Researcher: The target is a PH domain-containing protein from Isobaculum melis.

Target sequence: MENEIKEVLKQNQLKEENQIYLFSIKRPSYGLRLMMSVFVPFFTKNYITCFGENGVVILSKSSMSGKLDGEYEFIPAEDIEHIFLERKGLYYLLSIHQEDDEVFHLEIPGRYGTKKWHNEGFKKLQDLYGI

Starting binder: DLFKAFAKIFKKFKKIFFKEIKEGKEEGKEDESEEEVEEEIEEKVFDEMEEEFYKVLDEVEDDDLDLVIYFMGAMEDATKAFVAANVN

The predicted pose of the binder on its target:
């Protein structure tokens, strides 16, 4: 997975030295989750979120193959006002505060199996943005 | 087997939850709101449940990682709902 992340970033000229890579999800809102119940996983989107000096890259992960599909969003550092990481329970809520009061939210588990790229990266992210 | 792991987590959740509910009500301060008591109980339950989930995450195959993560989300939602129902 880590080599796949680096390759996608390099192909799009977004690779940086010392980037942090984290598995991340976006679930439906809490109200919708109460209605959906066991169907929530079918509507949960998976990402790899990459943190670097030039900004944040959000790589889409295919739910079918478990691989990166080549789609991404890029939030340049100059558009980012603040980043917060807050424990909400078993997940952490990542909040990227952008210009014009736009906020982008993702949920991040504290661990992703034994994947060092995630588990060590998460500790670094907590040191940088933890609240 | 993943079903056995989830069943074990759920059994431990029930034990932790009822222990923390009982202790939280007995230790509750007169100056605390219901929301403050709920948050304290939730935090203790989440701390113990996180430990159990990390054990499972360390053992599962890569193909099952995302399913365990999704189950963590379901347990988080369930914990909040059960605490709210049992503190009031």
């Amino acid at each position: 997975m880590e080599n796949e992340i680096k390759e996608v970033l390099k192909q799009n000229q977004l690779k940086e030295e010392n980037q942090i890579y984290l598995f991340s999800i976006k679930r439906p809102s809490y109200g919708l989750r109460l209605m959906m119940s066991v169907f929530v996983p079918f509507f949960t989107k998976n990402y790899i979120t990459c943190f670097g000096e030039n900004g944040v890259v959000i790589l889409s992960k295919s739910s079918m193959s478990g691989k990166l599909d080549g789609e991404y969003e890029f939030i340049p550092a100059e558009d980012i006002e603040h980043i917060f990481l807050e424990r909400k329970g078993l997940y952490y809520l990542l909040s990227i505060h952008q210009e014009d009061d736009e906020v982008f939210h993702l949920e991040i588990p504290g661990r992703y199996g034994t994947k060092k790229w995630h588990n060590e990266g998460f500790k670094k992210l907590q040191d940088l943005y933890g609240i | 087997d993943l079903f056995k792991a989830f069943a074990k987590i759920f059994k431990k959740f029930k034990k932790i939850f009822f222990k923390e509910i009982k202790e939280g009500k007995e230790e509750g301060k007169e100056d605390e709101s219901e929301e403050e008591v709920e948050e304290e109980i939730e935090e203790k339950v989440f701390d113990e449940m996180e430990e159990e989930f990390y054990k499972v995450l360390d053992e599962v195959e890569d193909d099952d990682l995302d399913l365990v993560i999704y189950f963590m989300g379901a347990m988080e939602d369930a914990t909040k709902a059960f605490v709210a129902a049992n503190v009031n």

Modeller: All structures and outcomes here are computed predictions, not measurements.

Researcher: How does the binder fare with E50T+F53I+E76D?

Modeller: It comes out behind in the prediction, so the starting binder remains the parent sequence. On helix 2, T50 reduces a salt bridge with target R87 to a hydrogen bond, while I53 still rests on target L90. On helix 3, the shorter D76 keeps the salt bridge to target R27 but misses the backbone of target Y91. Either loss could contribute.

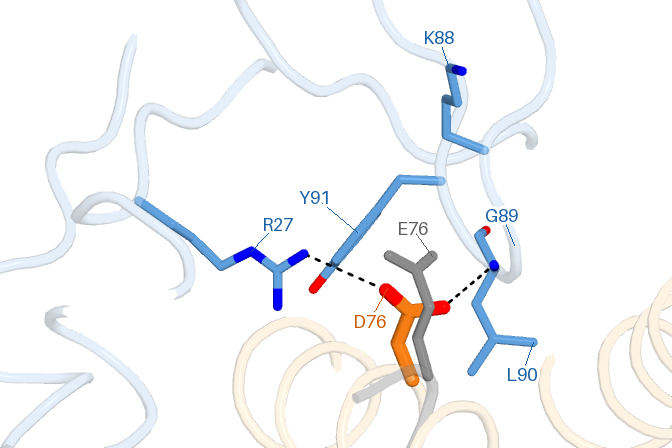
E76D near target R27, L90 and Y91, with the old side chain gray, the new one orange and target residues blue. In every panel, a dashed line is a polar contact in that particular model; the text follows the consensus of the predictions, so the two can differ.

Researcher: What about E50S+D66N+Y70F?

Modeller: This mutant underperforms by a wide margin in silico. S50 gives up the salt bridge to target R87. On helix 3, D66 pairs with target K61 and hydrogen-bonds to target N46 and Y112, whereas neutral N66 only grazes that site. F70 keeps its packing but lacks the hydroxyl that bonds to target N46. The combined polar losses are the likely cause.

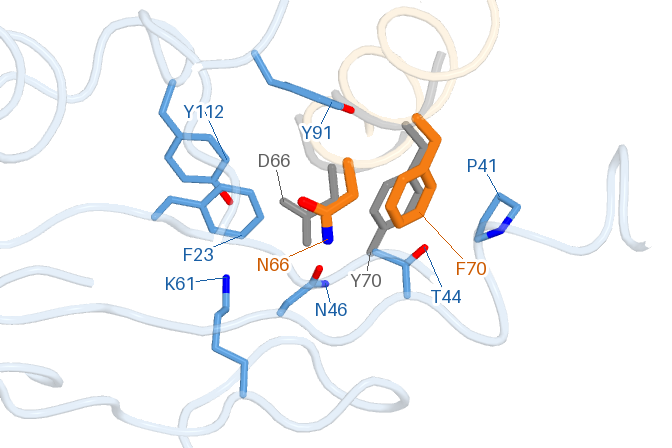
Y70F and D66N beside target P41, T44, N46, K61 and Y112.

Researcher: And E50W+D62Q+D66S?

Modeller: It comes out far behind in the prediction. The replaced acids pair with target R87, K115 and K61, respectively, and none of the new residues is charged. Lost attraction is plausible, but the mutant cannot be placed reliably on the target, so its contacts are unknown.

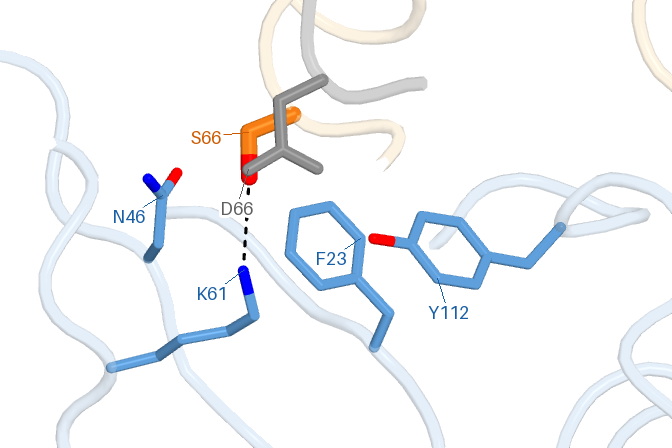
D66S with target F23, N46, K61 and Y112.

Researcher: What does L57F+E76L+N86A do?

Modeller: It outperforms the parent sequence in silico and replaces it. On helix 2, F57 keeps leucine's contact with target R111 and also reaches target G113. L76 surrenders the salt bridge to target R27 and its hydrogen bonds, but lies against the target's G89, L90 and Y91 loop. It also removes a negative charge near target E107, which may relieve repulsion. Binder position 86 makes no lasting contact either way, and no mutation can be credited alone.

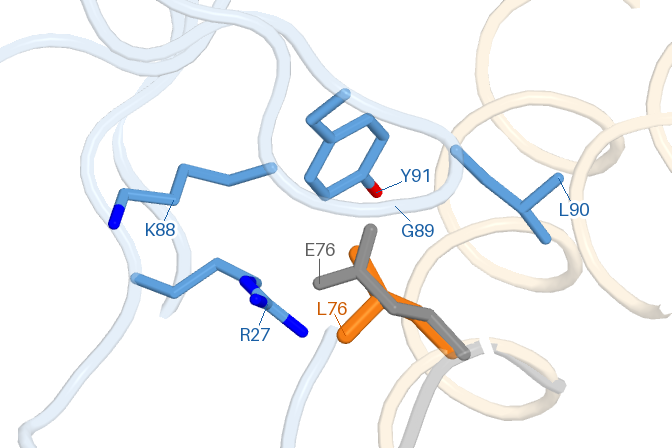
E76L beside target R27, G89, L90 and Y91.

Researcher: From that parent sequence, what happens with K8G+L65A+I69V?

Modeller: The prediction is about level, and these mutations are not kept. Position 8, on helix 1, lies outside the interface. On helix 3, A65 still touches target Y112 but loses target G113 and K115, while V69 holds target F23, Y91 and P109 but loses Y112. This patch seems to tolerate smaller nonpolar residues, though new hydrogen bonds from binder E50 and Y54 may compensate.

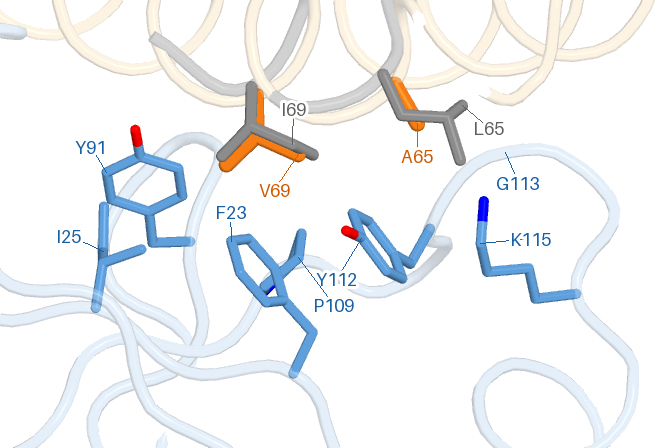
I69V and L65A among target F23, Y91, P109, Y112 and K115.

Researcher: How does D47N+D58E+M75Q compare?

Modeller: In silico, it underperforms heavily. On helix 2, N47 hydrogen-bonds to target R87 where aspartate forms a salt bridge, while E58 preserves the pairing with target R111. On helix 3, Q75 loses methionine's faint contact with target L90. The missing charge at 47 is a reasonable suspect, but it is not isolated.

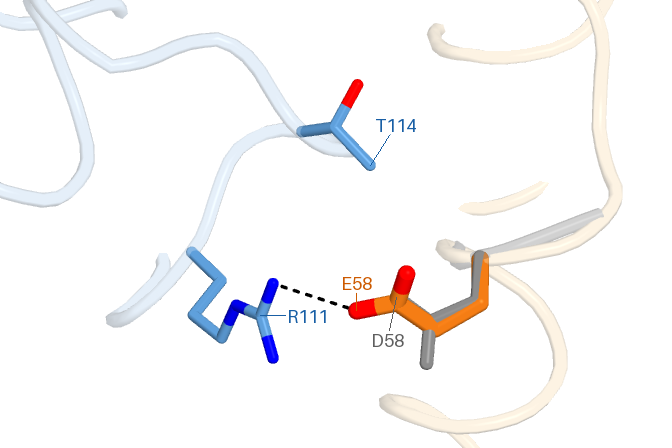
D58E with target R111 and T114.

Researcher: What comes of K19R+Y54N+L76Q?

Modeller: This mutant comes out ahead in the prediction and becomes the parent sequence. Q76 stays against target G89 and L90 and restores hydrogen bonds to the backbone of target L90 and Y91. An amide may suit this loop by offering glutamate's reach without its charge. On helix 2, N54 trades tyrosine's packing against target R111 for a backbone hydrogen bond. Binder K80 also bonds to the backbone of target K88, while R19 stays off the interface. The gain belongs to the set.

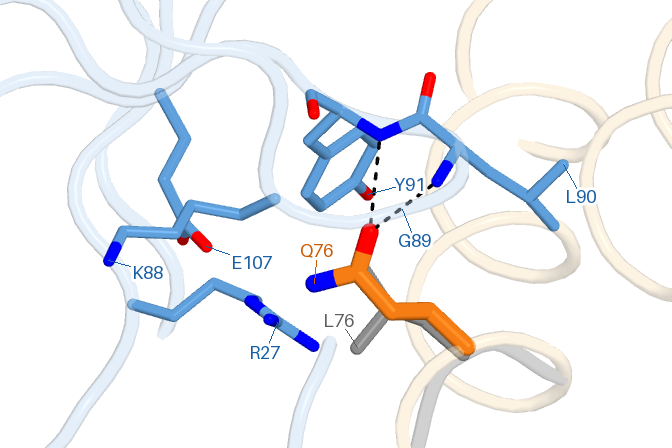
L76Q near target G89, L90, Y91 and E107.

Researcher: What if that sequence takes E61D+D64E+I69V?

Modeller: It performs about the same in silico, so the parent sequence stands. Neither position 61, in a binder loop, nor 64, on helix 3, steadily touches the target before or after. V69 retains isoleucine's contacts with target F23, Y91, P109 and Y112, which fits the unchanged result.

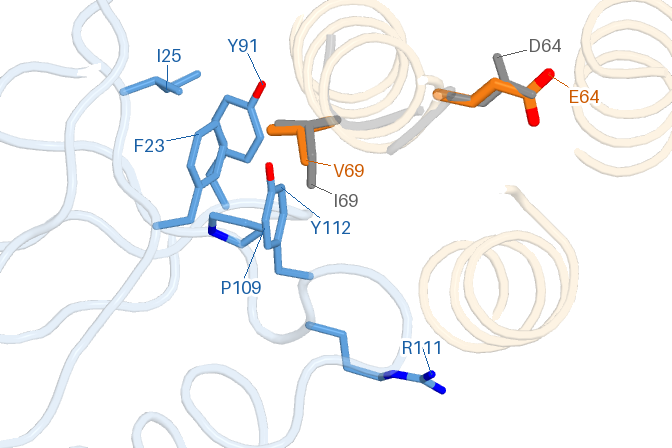
I69V and D64E with target F23, Y91, P109 and Y112.

Researcher: And E43Q+I69V+Q76L?

Modeller: It comes out roughly even in the prediction and is not adopted. Q43, on helix 2, just brushes target R87, and V69 preserves its packing. L76 loses the hydrogen bonds to the target loop but still lies against it. That cautions against crediting glutamine alone for the earlier gain, since either neutral residue seems workable.

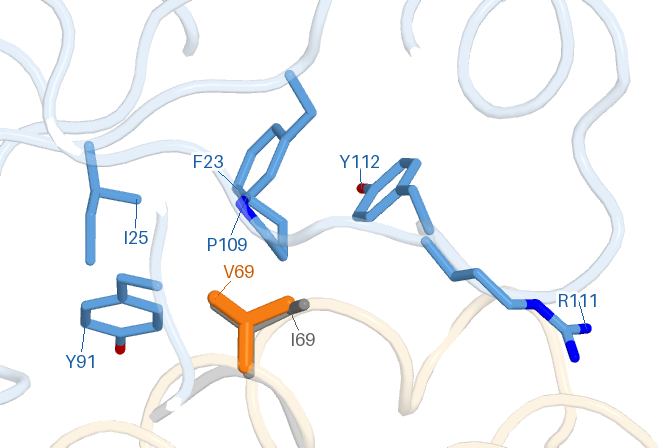
I69V among target F23, Y91, P109 and Y112.

Researcher: Where does F46Y+Y70E+K80E land?

Modeller: Behind the parent sequence in the prediction. Y46, on helix 2, still covers target G89 and L90 but loses a backbone hydrogen bond with target R87. E70 has no ring to lay against target P41 and T44, and the bond to target N46 goes too. E80 cannot donate lysine's hydrogen bond to the backbone of target K88. Any of these could contribute.

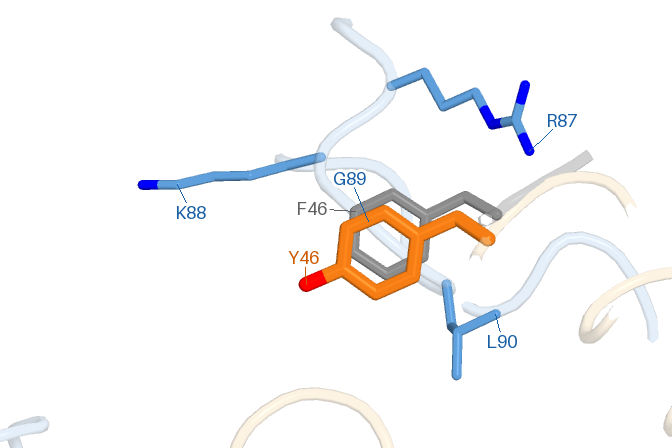
F46Y beside target R87, G89 and L90.

Researcher: What is the result for F46L+M75A+D77T?

Modeller: The mutant underperforms severely in silico. D77, on helix 3, forms salt bridges with target R27 and R33, whereas T77 finds no stable partner. L46 keeps its packing but loses the backbone bond with target R87, and A75 sheds only a marginal contact. Leaving those target arginines without the acid at 77 is probably costly.

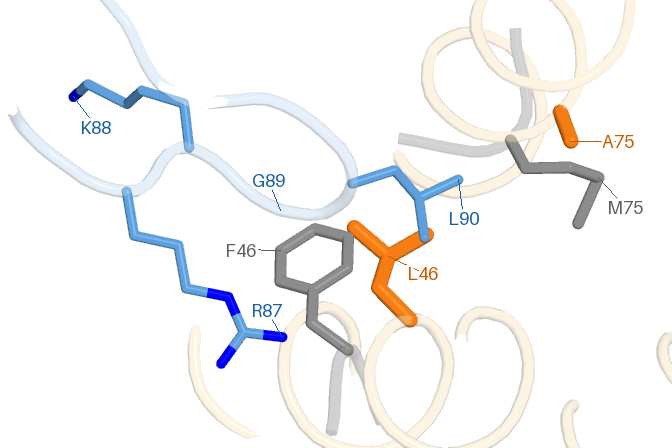
F46L and M75A near target R87, G89 and L90.

Researcher: How about F53W+N54M+D62N?

Modeller: In the prediction, it comes out far behind. W53 sits on target L90 as phenylalanine does, and M54 packs against target R111 in place of the backbone hydrogen bond. N62, at the start of helix 3, loses the salt bridge to target K115. Binder Q76 and K80 also lose bonds to the target backbone, so charge may be only part of the explanation.

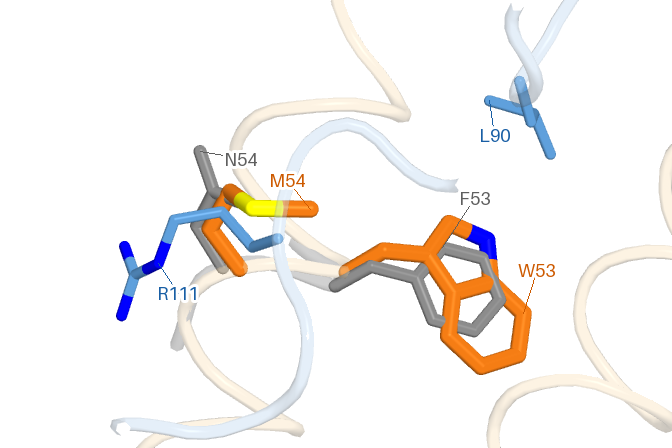
F53W and N54M with target L90 and R111.

Researcher: What happens with F46W+Q76L+D77G?

Modeller: It greatly underperforms the parent sequence in silico. G77 has no side chain for target R27 and R33, and glycine can destabilize a helix. W46 keeps its packing without the backbone bond to target R87, while L76 now touches only target Y91. Because leucine at 76 is tolerated in other mutants, suspicion falls more on 77 and 46.

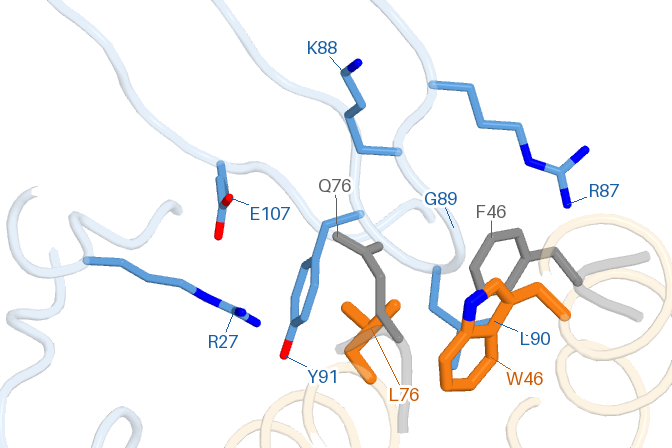
Q76L and F46W around target R87, G89, L90 and Y91.

Researcher: And N54Q+A74Q+D77T?

Modeller: This one also comes out far behind in the prediction. Q54 loses the backbone bond with target R111, and Q74, on helix 3, swaps a glancing contact with target R27 for one with target P41. T77 again forfeits the arginine salt bridges. Binder F46 is retained here, which strengthens the inference that D77 matters.

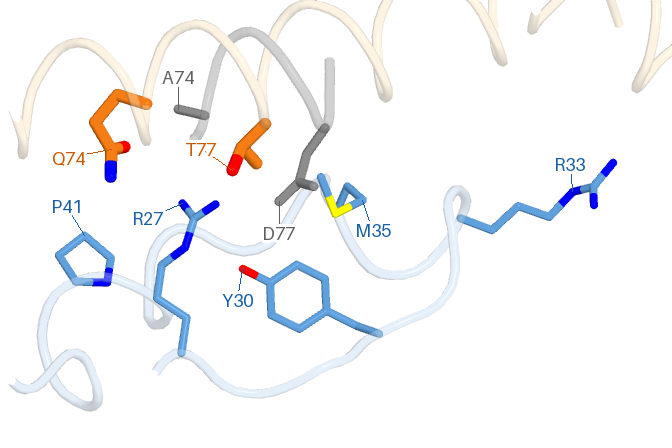
D77T and A74Q near target R27, R33 and P41.

Researcher: How does D66E+Y70Q+K80I do?

Modeller: It underperforms in silico. E66 keeps the links to target K61 and N46 but loses the hydrogen bond to target Y112. Q70 still packs but no longer bonds to target N46, and nonpolar I80 cannot bond to the backbone of target K88. The setback is milder than in mutants that neutralize 66, consistent with its charge helping, although the accompanying mutations differ.

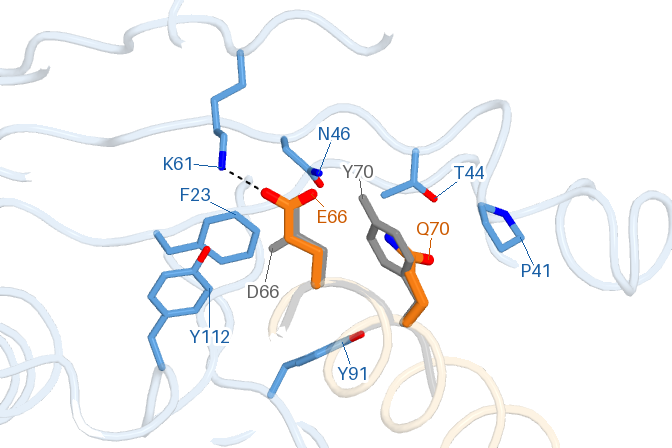
D66E and Y70Q beside target P41, T44, N46, K61 and Y112.

Researcher: What about D62N+L65S+K80R?

Modeller: It comes out behind by a large margin in the prediction. N62 exchanges the salt bridge with target K115 for hydrogen bonds to target T114. S65 also leaves target K115, bonding instead to the backbone of target G113, and R80 only skims target K88. The new hydrogen bonds apparently fail to replace the lost charge pairing and packing.

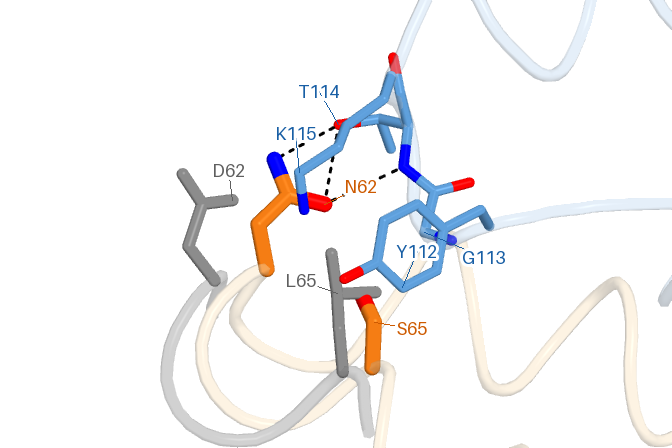
L65S and D62N with target Y112, G113, T114 and K115.

Researcher: Which design is best overall?

Modeller: The one carrying K19R+Y54N+L57F+E76Q+N86A. It outperforms the starting binder in silico, and its interface is predicted with confidence.

Final binder: DLFKAFAKIFKKFKKIFFREIKEGKEEGKEDESEEEVEEEIEEKVFDEMEEEFNKVFDEVEDDDLDLVIYFMGAMQDATKAFVAAAVN

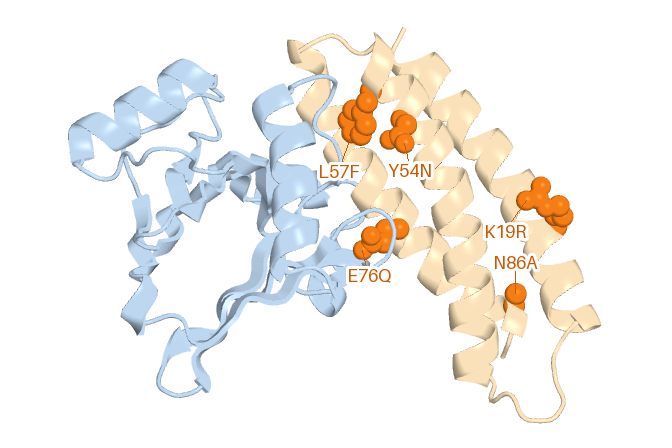
The final complex, with the target pale blue, the binder pale orange and side chains that differ from the start as orange spheres.

Researcher: What does this target want from a binder?

Modeller: The predictions favor acids on helices 2 and 3 facing the target's basic residues. The strongest cases are D77 for target R27 and R33, D62 for target K115 and D66 for target K61, followed by D47 and E50 for target R87. Every mutant neutralizing one of these falls behind, though always alongside other mutations. D58 likewise pairs with target R111. The exception is 76, near target E107, where neutral glutamine or leucine appears preferable.

They also favor nonpolar packing, with F46 and F53 on target L90, F57 along target R111, and isoleucine or valine at 69 against target F23, Y91 and P109. Keeping Y70 for both ring and hydroxyl, and N54 and K80 for their hydrogen bonds, fits the results too. For predicted binding, the main thing to avoid is trading those key acids for neutral residues, even ones that can still hydrogen-bond.